Tuning a minibinder against a DUF2860 family protein

The target is a DUF2860 family protein from Vibrionaceae, or possibly one domain of it. All structures and changes in binding described here come from computer prediction, not laboratory measurement.

Target sequence: MKKISLPFISLLSTLPLAAQAFDSSRVSGEFSVNTGFATSNSNLNPNGDRMLKGLNNNVSHTNEIFAAPLGNLNLALDTQDTHRVYAGTSRDDLAVGTLAFEVGYQRDLPDGTQIDIAYLPTIVSGEVWDNPYLEGTQRITTDVEGDAYRLKLSNIANTGVSFDLGYATSELDNEGVAYQELAREHDTYFLKGQYLSMLNHRSGLITAFSYTDHNAEGSAASYNQYKIEATYFANLNDHHFAVTSSHGYRDFESVNPLFNQGRADYFHRVFVAYEYNDIPNWENWSVTSFGGATLNTSNIDFYQSTEFLMSVGLNYRF

Starting design: MVEPSSYRIFKLQLKKYRRENYGDDDSDDADDDDRRLGRSFGYFMDKYLQLKAVFDNDIDGNLLVI

The 66-residue binder meets the target with two helices and an N-terminal loop. On helix 1, F10 and Y17 rest against target M198, while Q13 hydrogen-bonds to target N155 and N158. Helix 2 lays F41, F44, Y48, L51 and F55 across target strands bearing F233, A242, F271 and F290. Beside this hydrophobic stripe, binder K52 and D56 form salt bridges with target E229 and R269, respectively. Each candidate is built on the baseline, the best design so far.

1. Next to the starting baseline, the Q13F/M45W variant is predicted to bind the target worse. On helix 1, F13 trades glutamine's hydrogen bonds to target N155 and N158 for packing against target G160, L196 and M198. On helix 2, W45 leaves target F233 for I206 and T231. The new hydrophobic contact may not repay the lost hydrogen bonds, though either mutation could be responsible. Neither is kept.

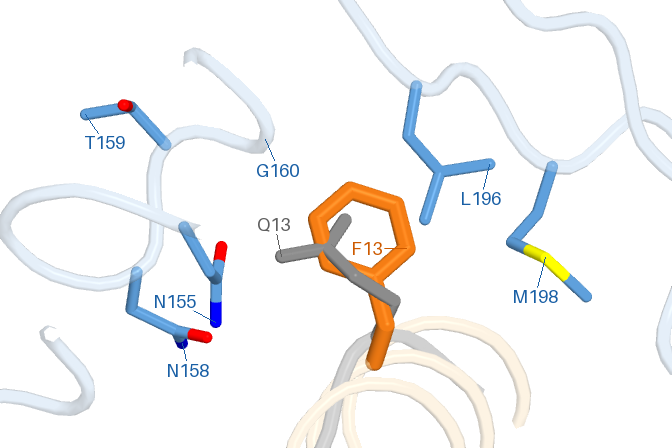
Q13F, with the old side chain gray, the new one orange, and target residues including N155, N158, L196 and M198 blue. These views use one predicted model apiece and draw its polar contacts as dashes; the discussion ignores those that don't recur across predictions.

2. Versus the baseline, K52R/L63F is expected to be about as good a binder. Arginine at helix 2 position 52 preserves the salt bridge to target E229 and the packing against target T244 and F271, as suits another long, positive side chain. F63 settles against target A38, which leucine only grazed, without evident benefit. The baseline stands.

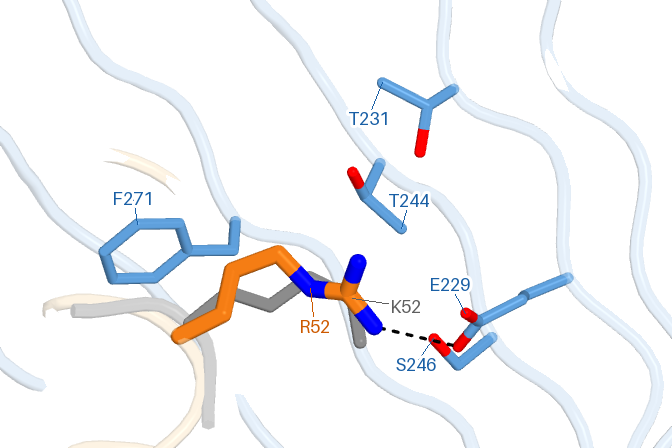
K52R beside target E229, T244 and F271.

3. The modelled complex between the target and L51H/L63I holds about as tightly as the baseline. H51 retains leucine's contacts with target F271 and F290 and adds target L70, suggesting that this hydrophobic site accepts a somewhat polar ring. Binder position 63 remains at the fringe, now near target N45. Both mutations are dropped.

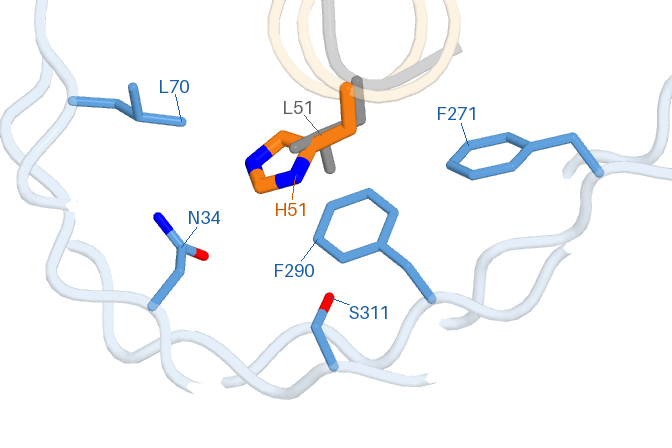
L51H among target L70, F271 and F290.

4. Next to the baseline, R36Y/D58Y is predicted to bind better. Early in helix 2, Y36 gives up a salt bridge with target D238, lies against target H201 and R202, and hydrogen-bonds through its backbone to target N235. Farther along, D58 scarcely reached target E307, whereas Y58 packs against target A38 and L309. A large ring plausibly covers nonpolar surface that aspartate leaves unused, but this candidate cannot separate the two effects. Both mutations enter the baseline.

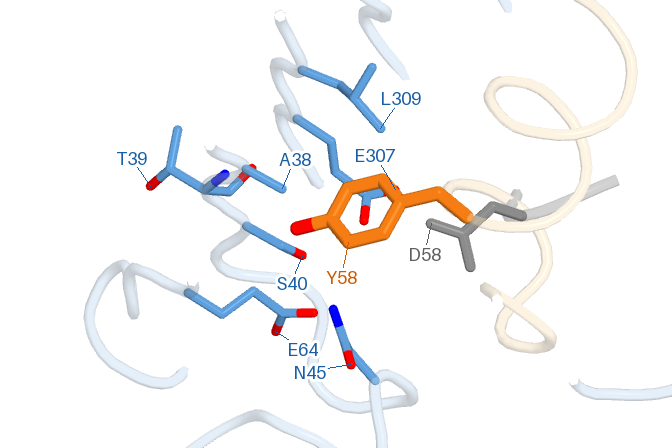
D58Y with target A38, N45, E307 and L309.

5. Versus this new baseline, Y17H/Q50V is probably an equally good binder, going by the prediction. On helix 1, H17 covers less of the target's M198 to H201 stretch than tyrosine but hydrogen-bonds to the M198 backbone. On helix 2, V50 loses glutamine's hydrogen bonds to target G71 and T89 while staying against target L70 and R91. Those bonds may be dispensable, or their loss offset. Neither mutation is carried forward.

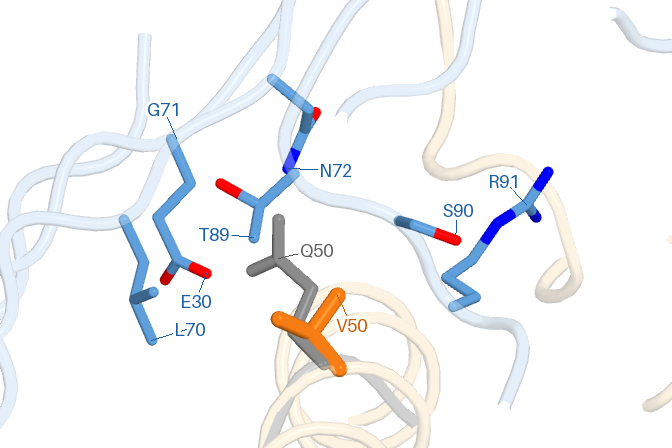
Q50V near target L70, G71, T89 and R91.

6. The computed complex with F10N/F44M holds far less tightly than the baseline. Binder F10 nestled against target L196, I206 and F233, but the small, polar N10 finds no lasting partner. M44 leaves the phenylalanine's site around target H240, F241 and A242 for F233 and N235. The binder also shifts, and its V2 loses contact with target R26 to S28. One or both rings probably anchor the pose, and both stay.

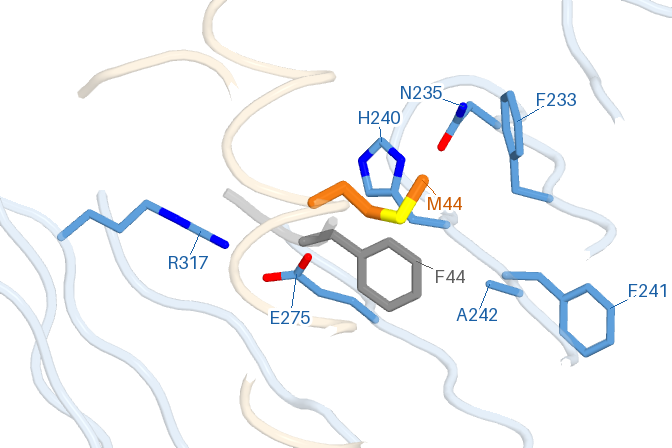
F44M with target F233, N235, H240, F241 and A242.

7. Next to the baseline, Y48V/D56Q is predicted to bind about equally well. In helix 2, Y48 hydrogen-bonded to target T244 and F271 and packed against target A242 and A273, which valine hardly reaches. Q56 replaces the salt bridge to target R269 with a hydrogen bond and removes a negative charge near target D93. That relief might compensate, but the contacts do not readily explain why losing the tyrosine is tolerated. The baseline is unchanged.

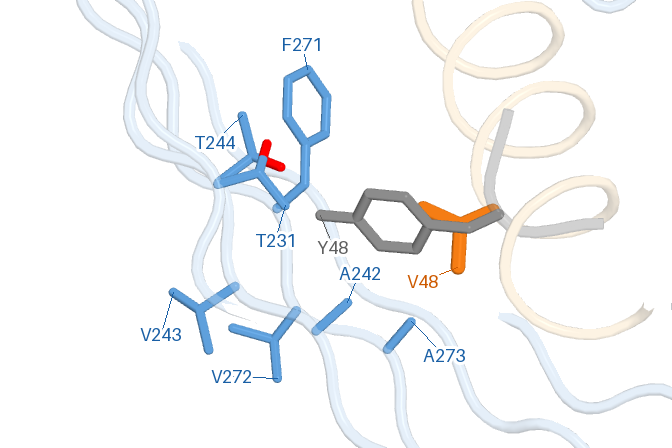
Y48V facing target A242, T244, F271 and A273.

8. Versus the baseline, M1H/V54W is expected to be a comparable binder. The binder's first residue only brushes target S25 in either form. On helix 2, W54 reaches target F66 and L309, where valine had no consistent contact. Extra packing does not necessarily improve a design, and neither mutation is retained.

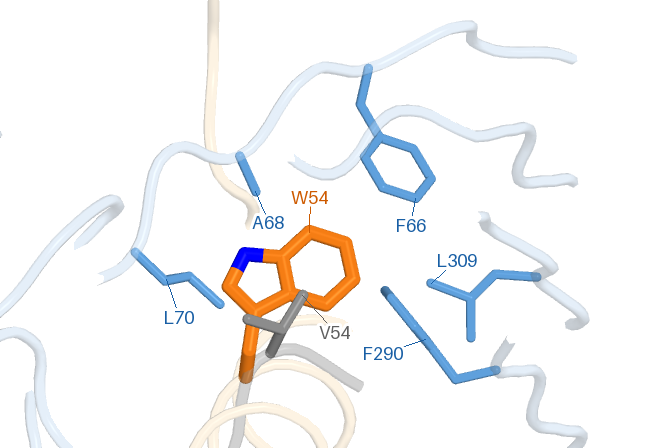
V54W near target F66, L70 and L309.

9. The modelled complex with Y36R/N62H holds more tightly than the baseline. Binder position 36 returns to arginine, leaving target H201 and R202 without finding a stable replacement. Late in helix 2, N62 merely skimmed the target, whereas H62 lies against the target loop of L44, N45 and P46 and hydrogen-bonds to target E307. Histidine suits such a site by offering both a flat ring and polar atoms, although the gain belongs to the pair. Both mutations are carried forward.

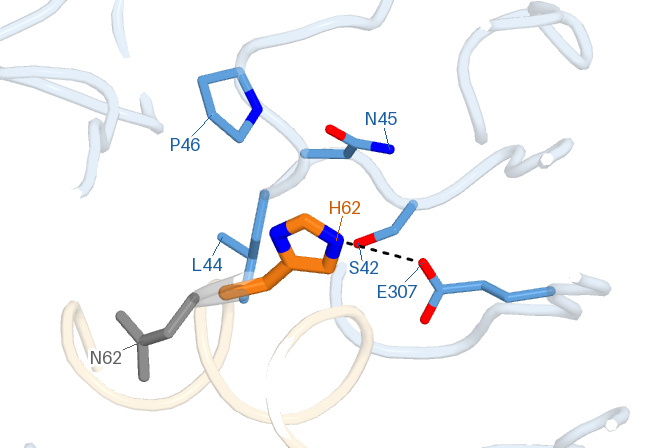
N62H, with the old binder laid onto the new pose, beside target L44, N45, P46 and E307.

10. Next to the updated baseline, Q50M/I59V is predicted to bind worse. Both positions are on helix 2. M50 touches target T89 and R91 but loses glutamine's hydrogen bonds to T89 and its contact with target L70. V59 keeps target R269 and T294 but no longer reaches E307. Since V50 also lacked those hydrogen bonds without an overall penalty, lost packing is perhaps the likelier cause. Both mutations are discarded.

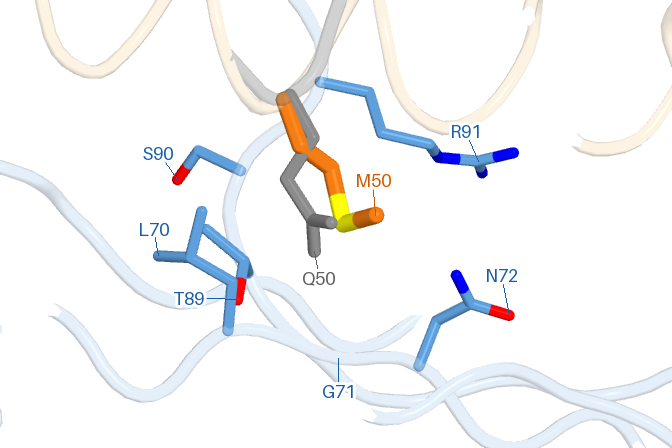
Q50M alongside target L70, T89 and R91.

11. Versus the baseline, Y43R/I59V is computed to be about as good a binder. On helix 2, R43 gains salt bridges to target E30 and E275 but puts a positive charge beside target R317, the tyrosine's packing partner, so attraction and repulsion may cancel. V59 again loses target E307. Its tolerance here points toward Q50M as the liability in candidate 10, unless R43 masks a cost. The baseline stays.

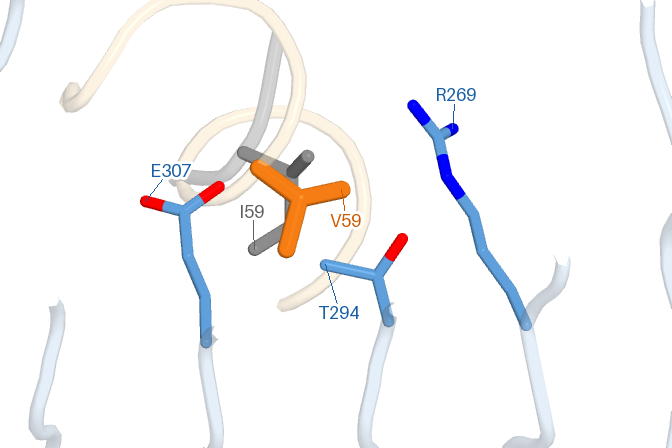
I59V next to target R269, T294 and E307.

12. The predicted complex with L12N/H62N holds about as tightly as the baseline. Helix 1 position 12 remains marginal, near target G112, N155 and N158. N62 abandons histidine's loop contacts and hydrogen bond, lying loosely near target D93 and A95 to T98. The contacts do not explain why this costs so little, which cautions against crediting H62 alone for candidate 9. Neither mutation is adopted.

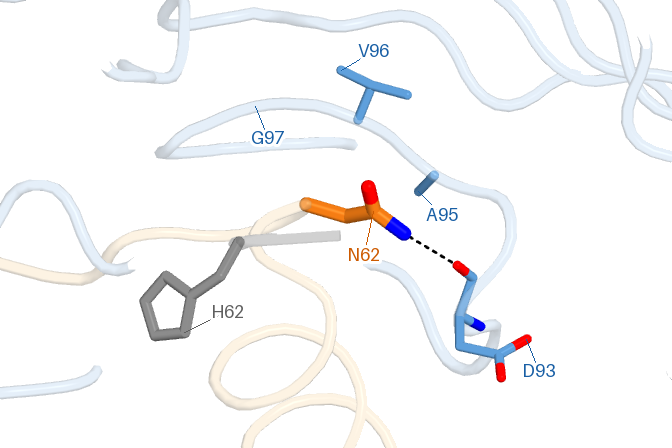
H62N, with the old binder laid onto the new pose, near target D93, A95, V96 and G97.

13. Next to the baseline, R8G/Y17N is predicted to bind far worse. G8 loses arginine's packing against target D108 and its hydrogen bond to the backbone of target L109. N17 touches only target M198, whereas tyrosine spanned M198 to H201 and bonded to the L199 backbone. Helix 1 thus loses support at two places, and glycine may also destabilize the helix itself. The baseline keeps R8 and Y17.

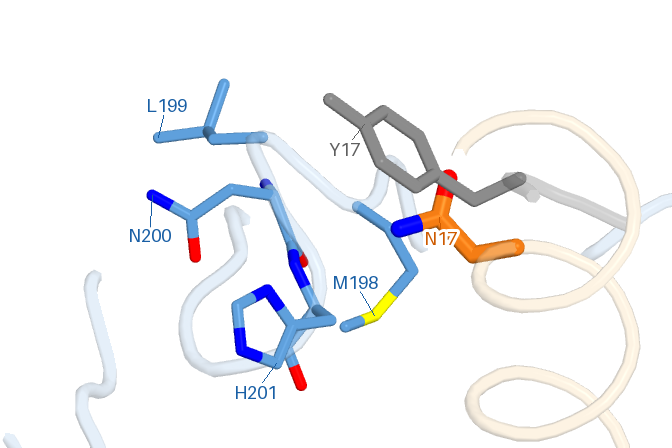
Y17N against target M198, L199, N200 and H201.

14. Versus the baseline, V2T/F55I is expected to be much the weaker binder. In the N-terminal loop, T2 keeps target R26 and A76, loses V27, and gains contact with target D81 and a hydrogen bond to S28. On helix 2, I55 keeps target F271 but exchanges R269, G292 and A293 for F290 and L309. A branched side chain may fit over the target's glycine less well than a flat ring, though T2 could share the blame. Neither is kept.

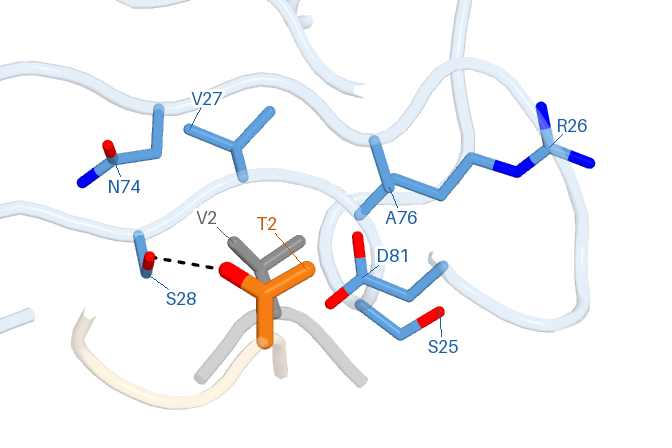
V2T among target R26, V27, S28, A76 and D81.

The best design overall is candidate 9, which is predicted to bind better than the start. Because position 36 reverted, its net mutations are D58Y/N62H.

Final design: MVEPSSYRIFKLQLKKYRRENYGDDDSDDADDDDRRLGRSFGYFMDKYLQLKAVFDNYIDGHLLVI

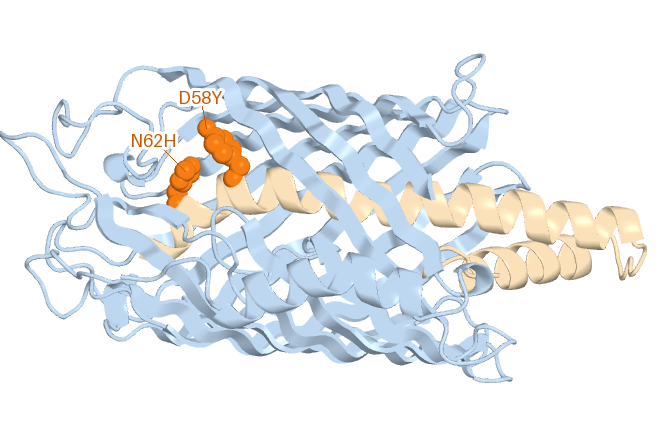
The final complex, with the target pale blue, the binder pale orange, and side chains that differ from the start as orange spheres.

The predictions favor a binder that lays aromatic side chains on this target's strands: F10 against target L196 and F233, F44 against target H240 to A242, and F55 against target F271 and G292. On helix 1 they also favor a long, polar R8, a hydrogen-bonding Q13 and a broad ring at 17. Binder V2, M45 and Q50 are worth preserving too. These preferences are all inferred from paired mutations.

Late in helix 2, the predictions favor tyrosine at 58, reaching target A38 and L309, a feature shared by both improved designs. Histidine fits at 62 but appears dispensable, and binder positions 48, 51, 52, 54 and 63 tolerate the substitutions tried without benefit. The changes to avoid are those found in the largest predicted losses, each of which replaces an aromatic ring at binder position 10, 17, 44 or 55 with a smaller or non-aromatic side chain.